Designing an antibody against CusF

The target is the Cu/Ag efflux protein CusF from Gammaproteobacteria: MKNTFVRFAAVAALSLAAITAQATVNTYQAHGSVVAVNAADQTITVKQDAVSELGWPARTFTYKANGSNVLNGIEAGQTVDVKFTSSNTFNANAHFVTPVSQ

The starting antibody Fv, numbered sequentially along each chain: VH: EVQLLESGGGLVQPGGSLRLSCAVSGITFSKYYMNWVRQAPGKGLEWIGIIDTGGSAVYATWAKGRFTISRDNSKNTVYLQMNSLRAEDTAVYYCARDRGGGTSALALDLWGQGTLVTVSS VL: DIQMTQSPSSVSASVGDRVTITCQSSPSIYDEYLSWYQQKPGKAPKLLIYEASTLQSGVPSRFSGSGSGTDFTLTISSLQPEDFATYYCGGWDVISNTATFGGGTKVEIK

Structure prediction before any mutation:
């Protein structure tokens, strides 16, 4: 069984294993266009495609960055892939934001 | 036919508690987010909160701590638990479906008829 | 929570008039999260417009929505007798995860 998302989540989850092991083991990916970056709040808003694994339709959604370096170099208008964890529809933590071809 | 039927309204004293139910039929309830909205007599609409398909809920700031939304997908029912009730909580309480089917779009395309809650001594 | 300021609070108009209702959000909201509702006395609200400008199925084409960011408008291009009602905007803020309705606009037939 190959699950690249599980490997990324496992590294991120070591400090949180006692509290949110399920969320950190299950890493998801979204694809979309950056609408806004708020460095002060450490948030990124993405107009994204559906995330089928979670039953999420296409939507504009705001992630909380999981670290001050996650949003480095990310600007509105870029197309990105966001690797994230979430336990519900309303909140998600972005662990990696990767620009997709420029 | 699709129906949302609120029940459990009535007269309650200040400081009391009340649990409202909204029975849903004619749709696949487990795929929809559900909202509670209230309207005091002669006043506007006031959003209370929303619950996702997995049972996680978020609330208006004024409702946090006193109001709790829950759901039972096996019974096709969403609930509103109201505690520490006050006269200002007197209103018609509506349940409503979010059309998004997996998003918090606040596009409430299906509403119940409402149930009246009166908080009075 | 966001603020949704709706104006006017009431309007008196004749059949055939164009009626314009505005809704201002503070802070701004995304268009996909702005909706408009009609409510007649003693009835539950009815969705008219979602995503700021998309007409709900079964709603007459004389209703339209426009605007973005902080300023949104509902227009009734030619008022009909059955349009006597109160109208509400509603918005969702993806940052706070809260929704708010505007205070409502009562449309009265003159």
């Amino acid at each position: 069984m190959k699950n690249t998302f599980v490997r990324f989540a496992a590294v991120a989850a070591l400090s949180l294993a006692a509290i949110t092991a399920q969320a950190t083991v299950n890493t998801y990916q979204a694809h979309g266009s950056v609408v806004a970056v708020n460095a002060a709040d450490q948030t990124i808003t993405v107009k994204q495609d559906a995330v089928s694994e979670l039953g999420w339709p296409a939507r504009t959604f705001t992630y909380k960055a999981n670290g001050s370096n996650v949003l480095n170099g990310i600007e509105a208008g870029q197309t990105v892939d966001v690797k994230f964890t979430s336990s519900n529809t309303f909140n998600a933590n972005a662990h990696f934001v990767t620009p997709v071809s420029q | 036919e699709v129906q949302l039927l609120e029940s459990g309204g009535g007269l309650v004293q200040p400081g009391g508690s009340l649990r409202l139910s909204c029975a849903v039929s004619g749709i696949t309830f487990s795929k929809y987010y559900m909202n509670w909205v209230r309207q005091a007599p002669g006043k506007g609409l006031e959003w209370i909160g929303i619950i996702d398909t997995g049972g996680s809920a978020v609330y208006a700031t004024w409702a946090k701590g006193r109001f709790t939304i829950s759901r039972d997908n096996s019974k096709n029912t969403v609930y509103l638990q109201m505690n520490s009730l006050r006269a200002e909580d007197t209103a018609v309480y509506y349940c409503a479906r979010d059309r998004g089917g997996g998003t918090s779009a606040l596009a409430l395309d299906l509403w119940g008829q409402g149930t009246l809650v009166t908080v009075s001594s | 929570d966001i603020q949704m300021t709706q104006s006017p609070s009431s309007v008196s108009a004749s059949v055939g008039d164009r009626v314009t209702i505005t809704c201002q959000s503070s802070p701004s909201i995304y268009d996909e999260y702005l909706s408009w509702y009609q409510q007649k006395p003693g009835k539950a609200p009815k969705l008219l417009i979602y995503e700021a400008s998309t007409l709900q199925s079964g709603v007459p084409s004389r209703f339209s929505g426009s605007g973005s960011g902080t300023d949104f408008t509902l227009t009734i291009s030619s008022l009909q007798p059955e349009d006597f009602a109160t109208y509400y905007c509603g918005g969702w803020d993806v940052i706070s995860n809260t929704a708010t309705f505007g205070g409502g606009t009562k449309v009265e037939i003159k």

All structures and outcomes here are computed predictions, and real binding may differ.

1. What does VL Y30F do in CDR-L1? Result: Predicted binding is weaker, so the starting design stays. Phenylalanine covers target V35, T45 and T60 just as tyrosine does, and the contacts do not reveal why the hydroxyl matters.

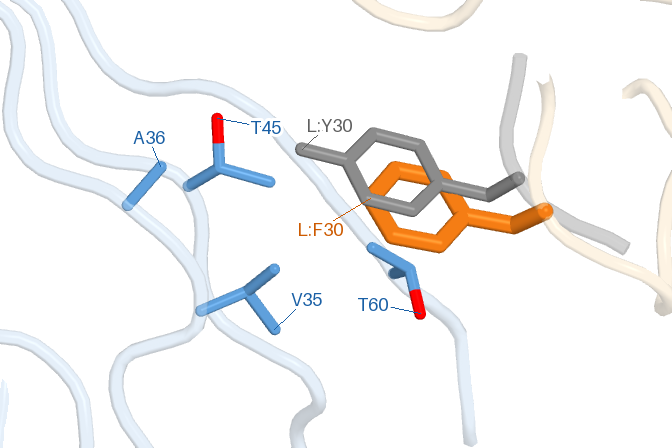
VL Y30F beside target V35, T45 and T60, with the old side chain gray, the new one orange and target residues blue. Each close-up shows one of several predicted models, with close polar atoms joined by dashes; only those that persist from model to model count as bonds in the text.

2. How do VH G102I and T103A in CDR-H3 fare together with VL E32A in CDR-L1? Result: The candidate ranks far lower and is dropped. Originally, VH G102 grazes target G55 and P57, VH T103 rests on P57, and VL E32 lies against target R59 and T60, hydrogen bonding to T60. Alanine cannot make such bonds, but no reliable pose emerges and the blame cannot be assigned.

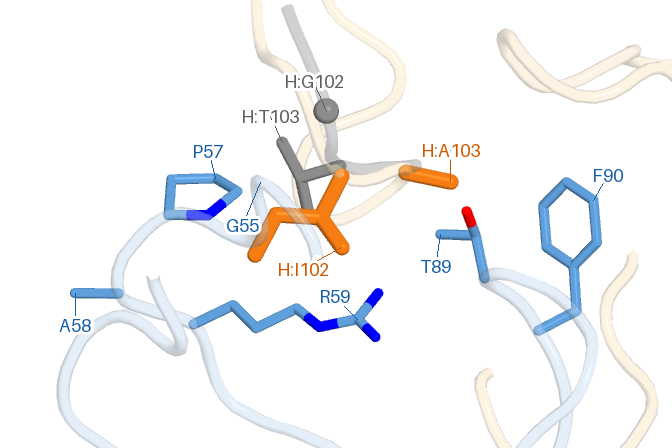
VH G102I and T103A, overlaid on the earlier design's pose, near target G55, P57 and R59.

3. What follows from VL N97G in CDR-L3? Result: The candidate is far less likely to bind, by the model, and is discarded. Asparagine presses against target F90 and hydrogen bonds to its backbone and to target N91. Glycine leaves the complex's arrangement uncertain, suggesting that this side chain is an anchor.

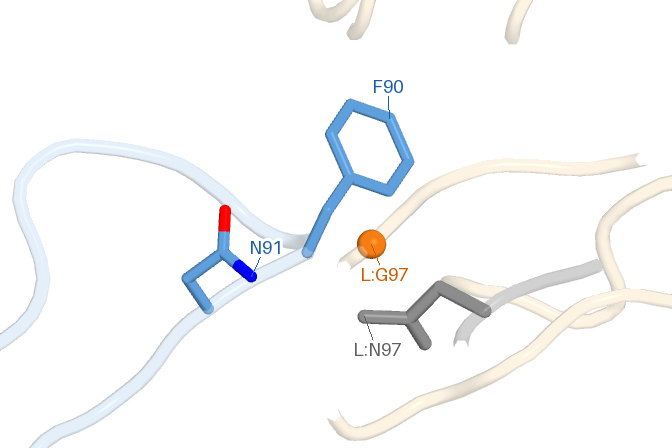
VL N97G beside target F90 and N91.

4. What about VH V58P in CDR-H2? Result: Predicted binding is about the same, and valine stays. Both compact, nonpolar side chains touch target F90, which may be all this spot requires.

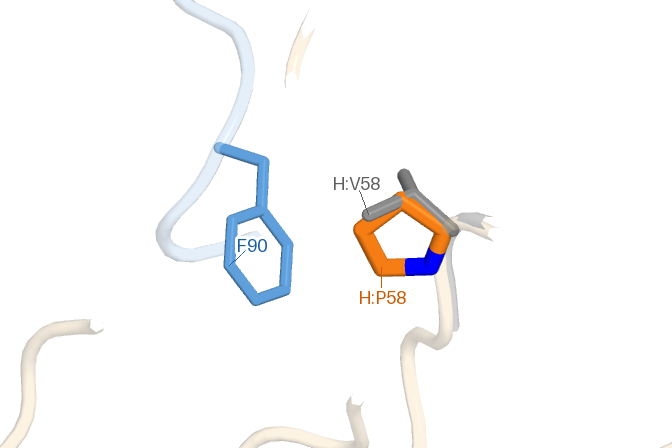
VH V58P beside target F90.

5. How does VH Y33F in CDR-H1 compare? Result: It is expected to enhance affinity and gives the best design so far. Tyrosine touches and hydrogen bonds to target T89. Phenylalanine gives up the bond but contacts both T89 and F90, while VH T103 gains a hydrogen bond to target R59. Nonpolar contact with this target loop seems worth more than the hydroxyl.

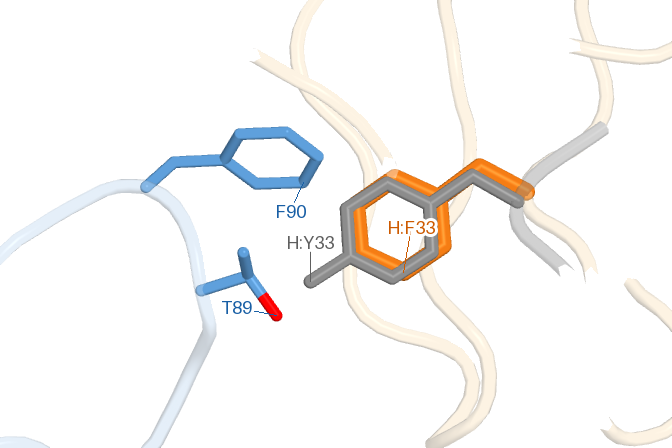
VH Y33F beside target T89 and F90.

6. What happens with VH F33W at the same position? Result: The candidate ranks lower, so phenylalanine stays. Tryptophan still meets target T89 and F90, but the bond from VH T103 to target R59 disappears. The larger ring may disturb the neighboring CDR-H3.

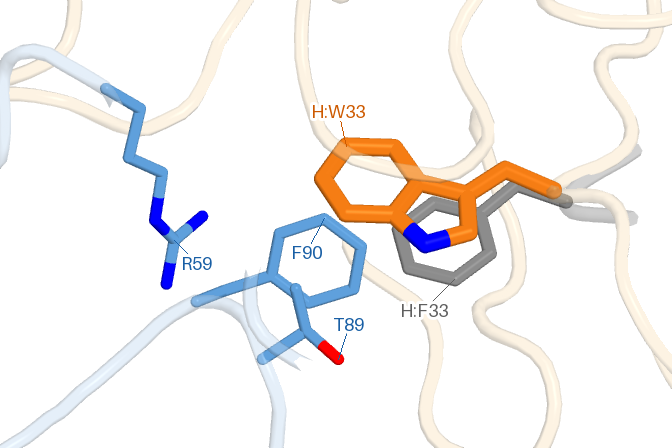
VH F33W with target R59, T89 and F90.

7. What comes of VH S104H in CDR-H3? Result: The ranking is essentially unchanged, and serine is kept. In this design neither residue holds a lasting contact with the target, which probably explains the indifference.

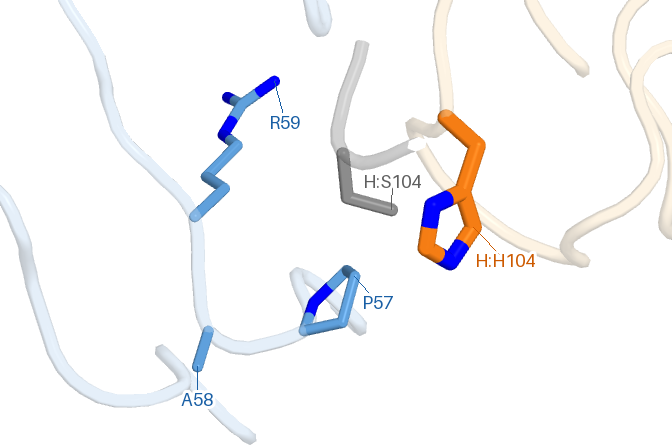
VH S104H near target P57, A58 and R59.

8. How does VL Y30F fare when paired with VL N97T? Result: The pair is expected to reduce affinity and is not kept. VL F30 preserves the contacts with target V35, T45 and T60. VL T97 still touches target F90 but lacks asparagine's hydrogen bonds to the F90 backbone and N91. Since Y30F already ranks lower alone, threonine's share is unclear.

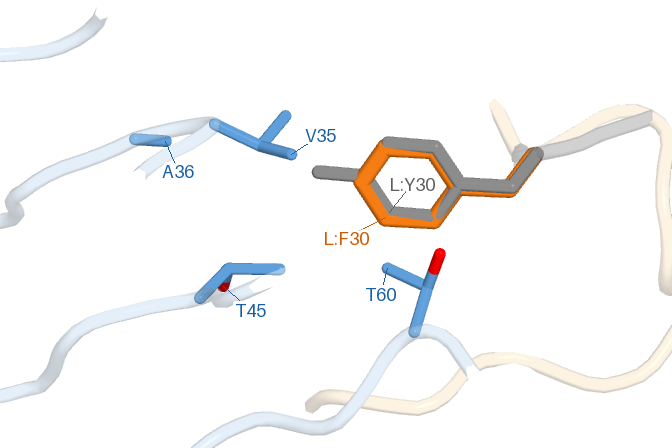
VL Y30F beside target V35, T45 and T60.

9. What is the effect of VL Y30S? Result: The candidate is expected to be a weaker binder, and tyrosine remains. Serine reaches target T60 but not V35 or T45, and VL E32 no longer packs against T60. With phenylalanine also ranking lower, this strand surface appears to favor ring and hydroxyl together.

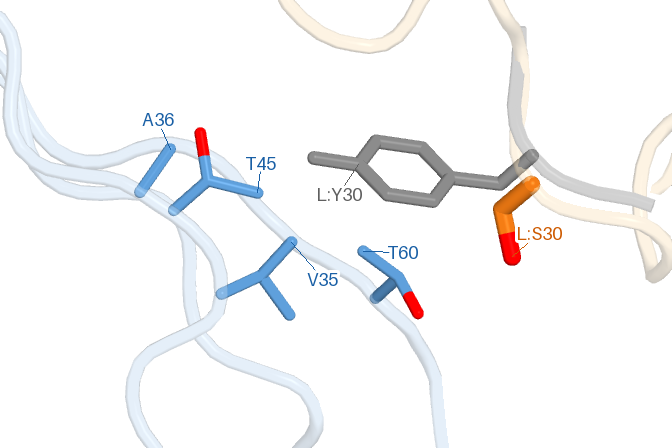
VL Y30S beside target V35, T45 and T60.

10. What does VH S56Y do in CDR-H2? Result: Predicted binding is stronger, making this the best design so far. Serine touches only target N88. Tyrosine keeps that contact, extends to F90 and hydrogen bonds to N91. A ring with a polar tip seems well matched to this mixed aromatic and polar loop.

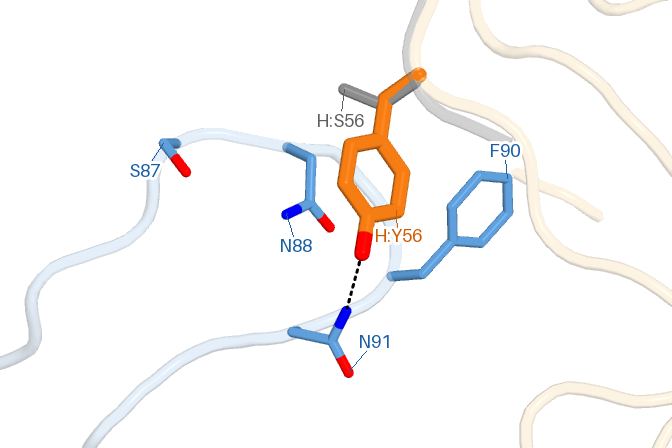
VH S56Y beside target N88, F90 and N91.

11. How do VH G100R in CDR-H3 and VL Y33H in CDR-L1 fare? Result: The candidate ranks much lower and is set aside. Glycine brushes target P57, whereas arginine finds no stable partner. Histidine loses tyrosine's hydrogen bond to the target T60 backbone, perhaps being too short, and VL E32 stops packing against T60. Either mutation could be responsible.

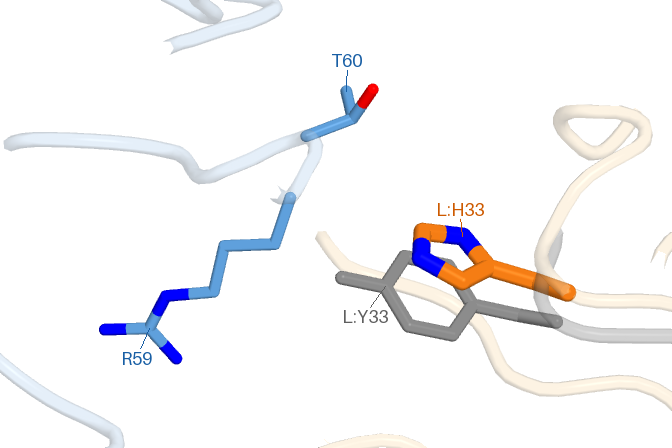
VL Y33H beside target R59 and T60.

12. What happens with VH Y56L plus VL N97K? Result: Predicted binding is far weaker, and neither is kept. Leucine retains target N88 but loses F90 and N91. Lysine keeps asparagine's hold on target F90 and bonds to the T62 backbone, but also lets go of N91. VH D52 loses its bond to the target T89 backbone too, so a looser grip on this loop is a plausible cause.

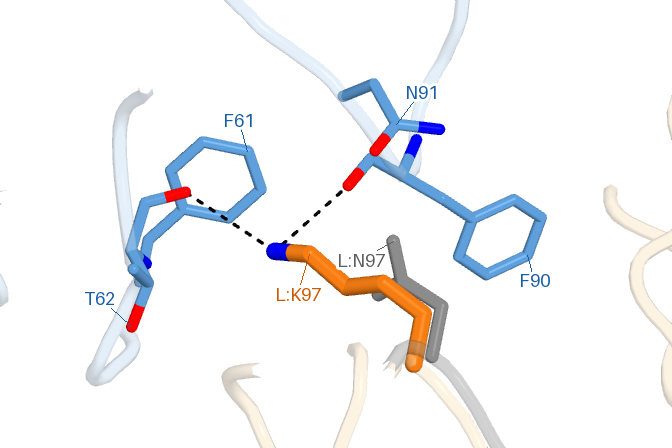
VL N97K beside target T62, F90 and N91.

13. How does VH F33L combine with VH T103N? Result: The candidate is more likely to bind, by the model, and becomes the best design so far. Leucine keeps phenylalanine's contact with target F90, though not T89. Asparagine preserves threonine's contact with target P57 and bond to R59, and adds packing against R59. Their contributions cannot be separated, but VH position 33 apparently does not require a ring.

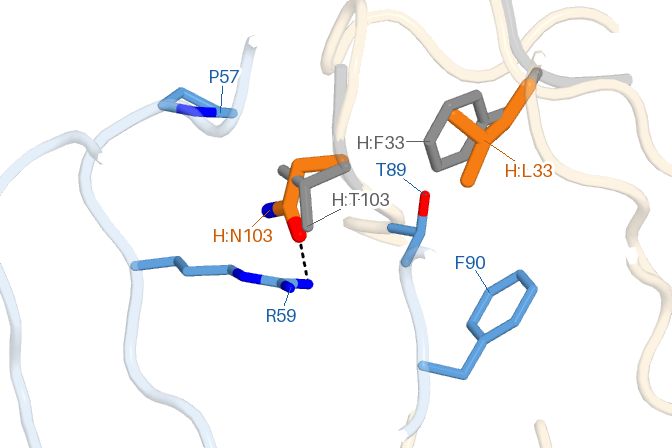
VH F33L and T103N with target P57, R59, T89 and F90.

14. What do VH G100Y, G102E and L106H do in CDR-H3? Result: Together they are expected to enhance affinity, and all are carried forward. Where glycine only skims target P57, VH Y100 lies against P57, R59 and T89. VH E102 loses glycine's faint contacts, and VH H106 just grazes target F90, which leucine does not steadily reach. VH S104 gains contact with target R59 and VL V94 with target F61, while VH N103 stops packing on P57 and R59. The bridging tyrosine is a plausible contributor, but is never tested alone.

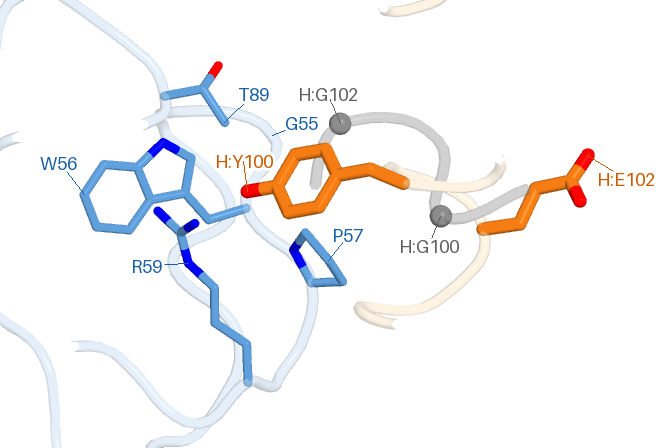
VH G100Y and G102E near target G55, P57, R59 and T89.

15. What follows from VL E32D with VL N97H? Result: The candidate is expected to be a much weaker binder and is dropped. The shorter aspartate trades glutamate's packing and hydrogen bonds at target T60 for a salt bridge with target K47. Histidine keeps the F90 contacts and adds target F61, but loses N91. VL V94 leaves F61, and VH Y100 bonds to target R59. The gains apparently do not offset the losses.

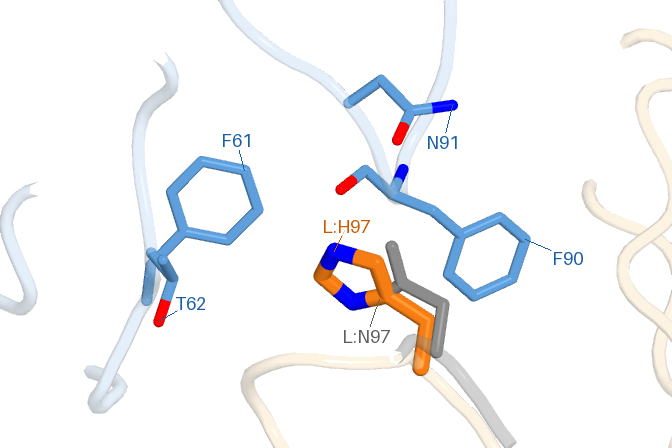
VL N97H beside target F61, F90 and N91.

16. How do VH Y56I, VL Y33E and, in CDR-L3, VL V94E fare? Result: The candidate ranks far lower and is discarded. Isoleucine keeps target N88 but loses F90 and N91. VL E33 lacks tyrosine's bond to the target T60 backbone, VL E94 contacts T60 instead of F61, and VL E32 detaches from T60. VH Y100 and S104 gain bonds to target R59 and the A58 backbone, respectively. Clustered negative charges may disrupt the site, though no single cause is isolated.

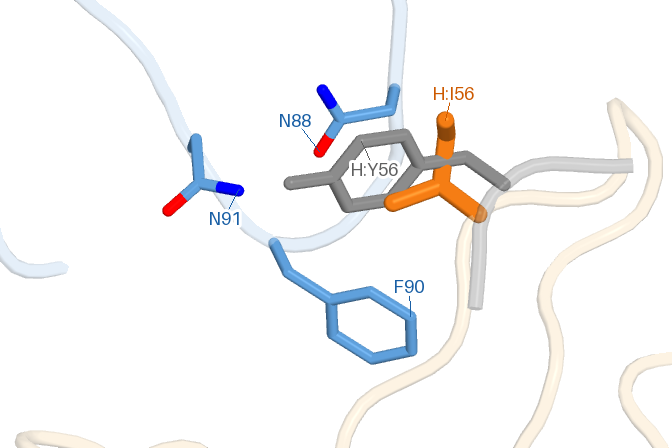
VH Y56I beside target N88, F90 and N91.

17. What does VL E32T do? Result: It is expected to reduce affinity, so glutamate stays. Threonine makes no lasting target contact, giving up the packing and hydrogen bonds at target T60. VL V94 shifts from target F61 to T60 and the T62 backbone, and VL N97 loses its bond to target N91. As with aspartate, the side chain is probably too short to hold T60.

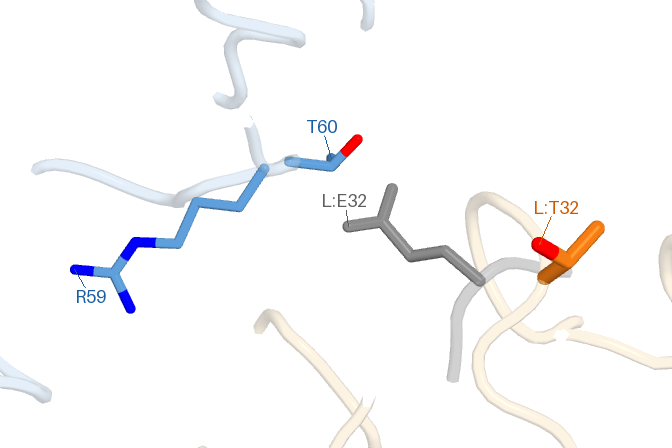
VL E32T near target R59 and T60.

The best design overall is candidate 14, which ranks far higher than the start and has a confidently predicted interface. It carries VH Y33L, S56Y, G100Y, G102E, T103N and L106H, with VL unchanged.

Its sequence is: VH: EVQLLESGGGLVQPGGSLRLSCAVSGITFSKYLMNWVRQAPGKGLEWIGIIDTGGYAVYATWAKGRFTISRDNSKNTVYLQMNSLRAEDTAVYYCARDRYGENSAHALDLWGQGTLVTVSS VL: DIQMTQSPSSVSASVGDRVTITCQSSPSIYDEYLSWYQQKPGKAPKLLIYEASTLQSGVPSRFSGSGSGTDFTLTISSLQPEDFATYYCGGWDVISNTATFGGGTKVEIK

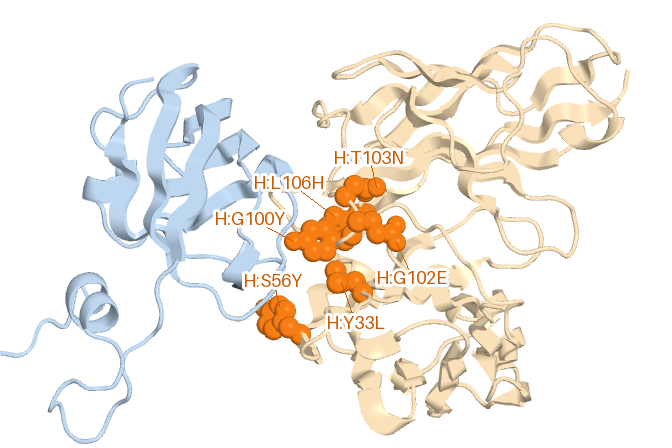
The final complex, with the target pale blue, the binder pale orange and side chains that differ from the start as orange spheres.

The predictions favor a binder that holds two parts of CusF. On the target's N88 to N91 loop, F90 is surrounded by nonpolar contacts from VH L33, I50, Y56 and V58 and VL W92. Polar side chains secure the loop's edges: VH D52 bonds to target T89, VH Y56 to N91, and VL N97 to N91 and the F90 backbone. VH position 33 appears to suit phenylalanine or leucine, while VH position 56 does best with tyrosine.

On the target strand around T60, the predictions favor the reach and hydrogen bonding of VL E32 and Y33, with VL Y30 covering target V35, T45 and T60, and VL V94 against target F61. VH Y100 links the two regions by touching target P57, R59 and T89.

The model disfavors tryptophan at VH position 33, phenylalanine or serine at VL position 30, and shortening VL E32. Every candidate replacing VL N97, VL Y33 or VH Y56 also ranks lower, though most carry other mutations too. New contacts elsewhere are not predicted to compensate when the hydrogen bonds to target T60 or N91 are lost.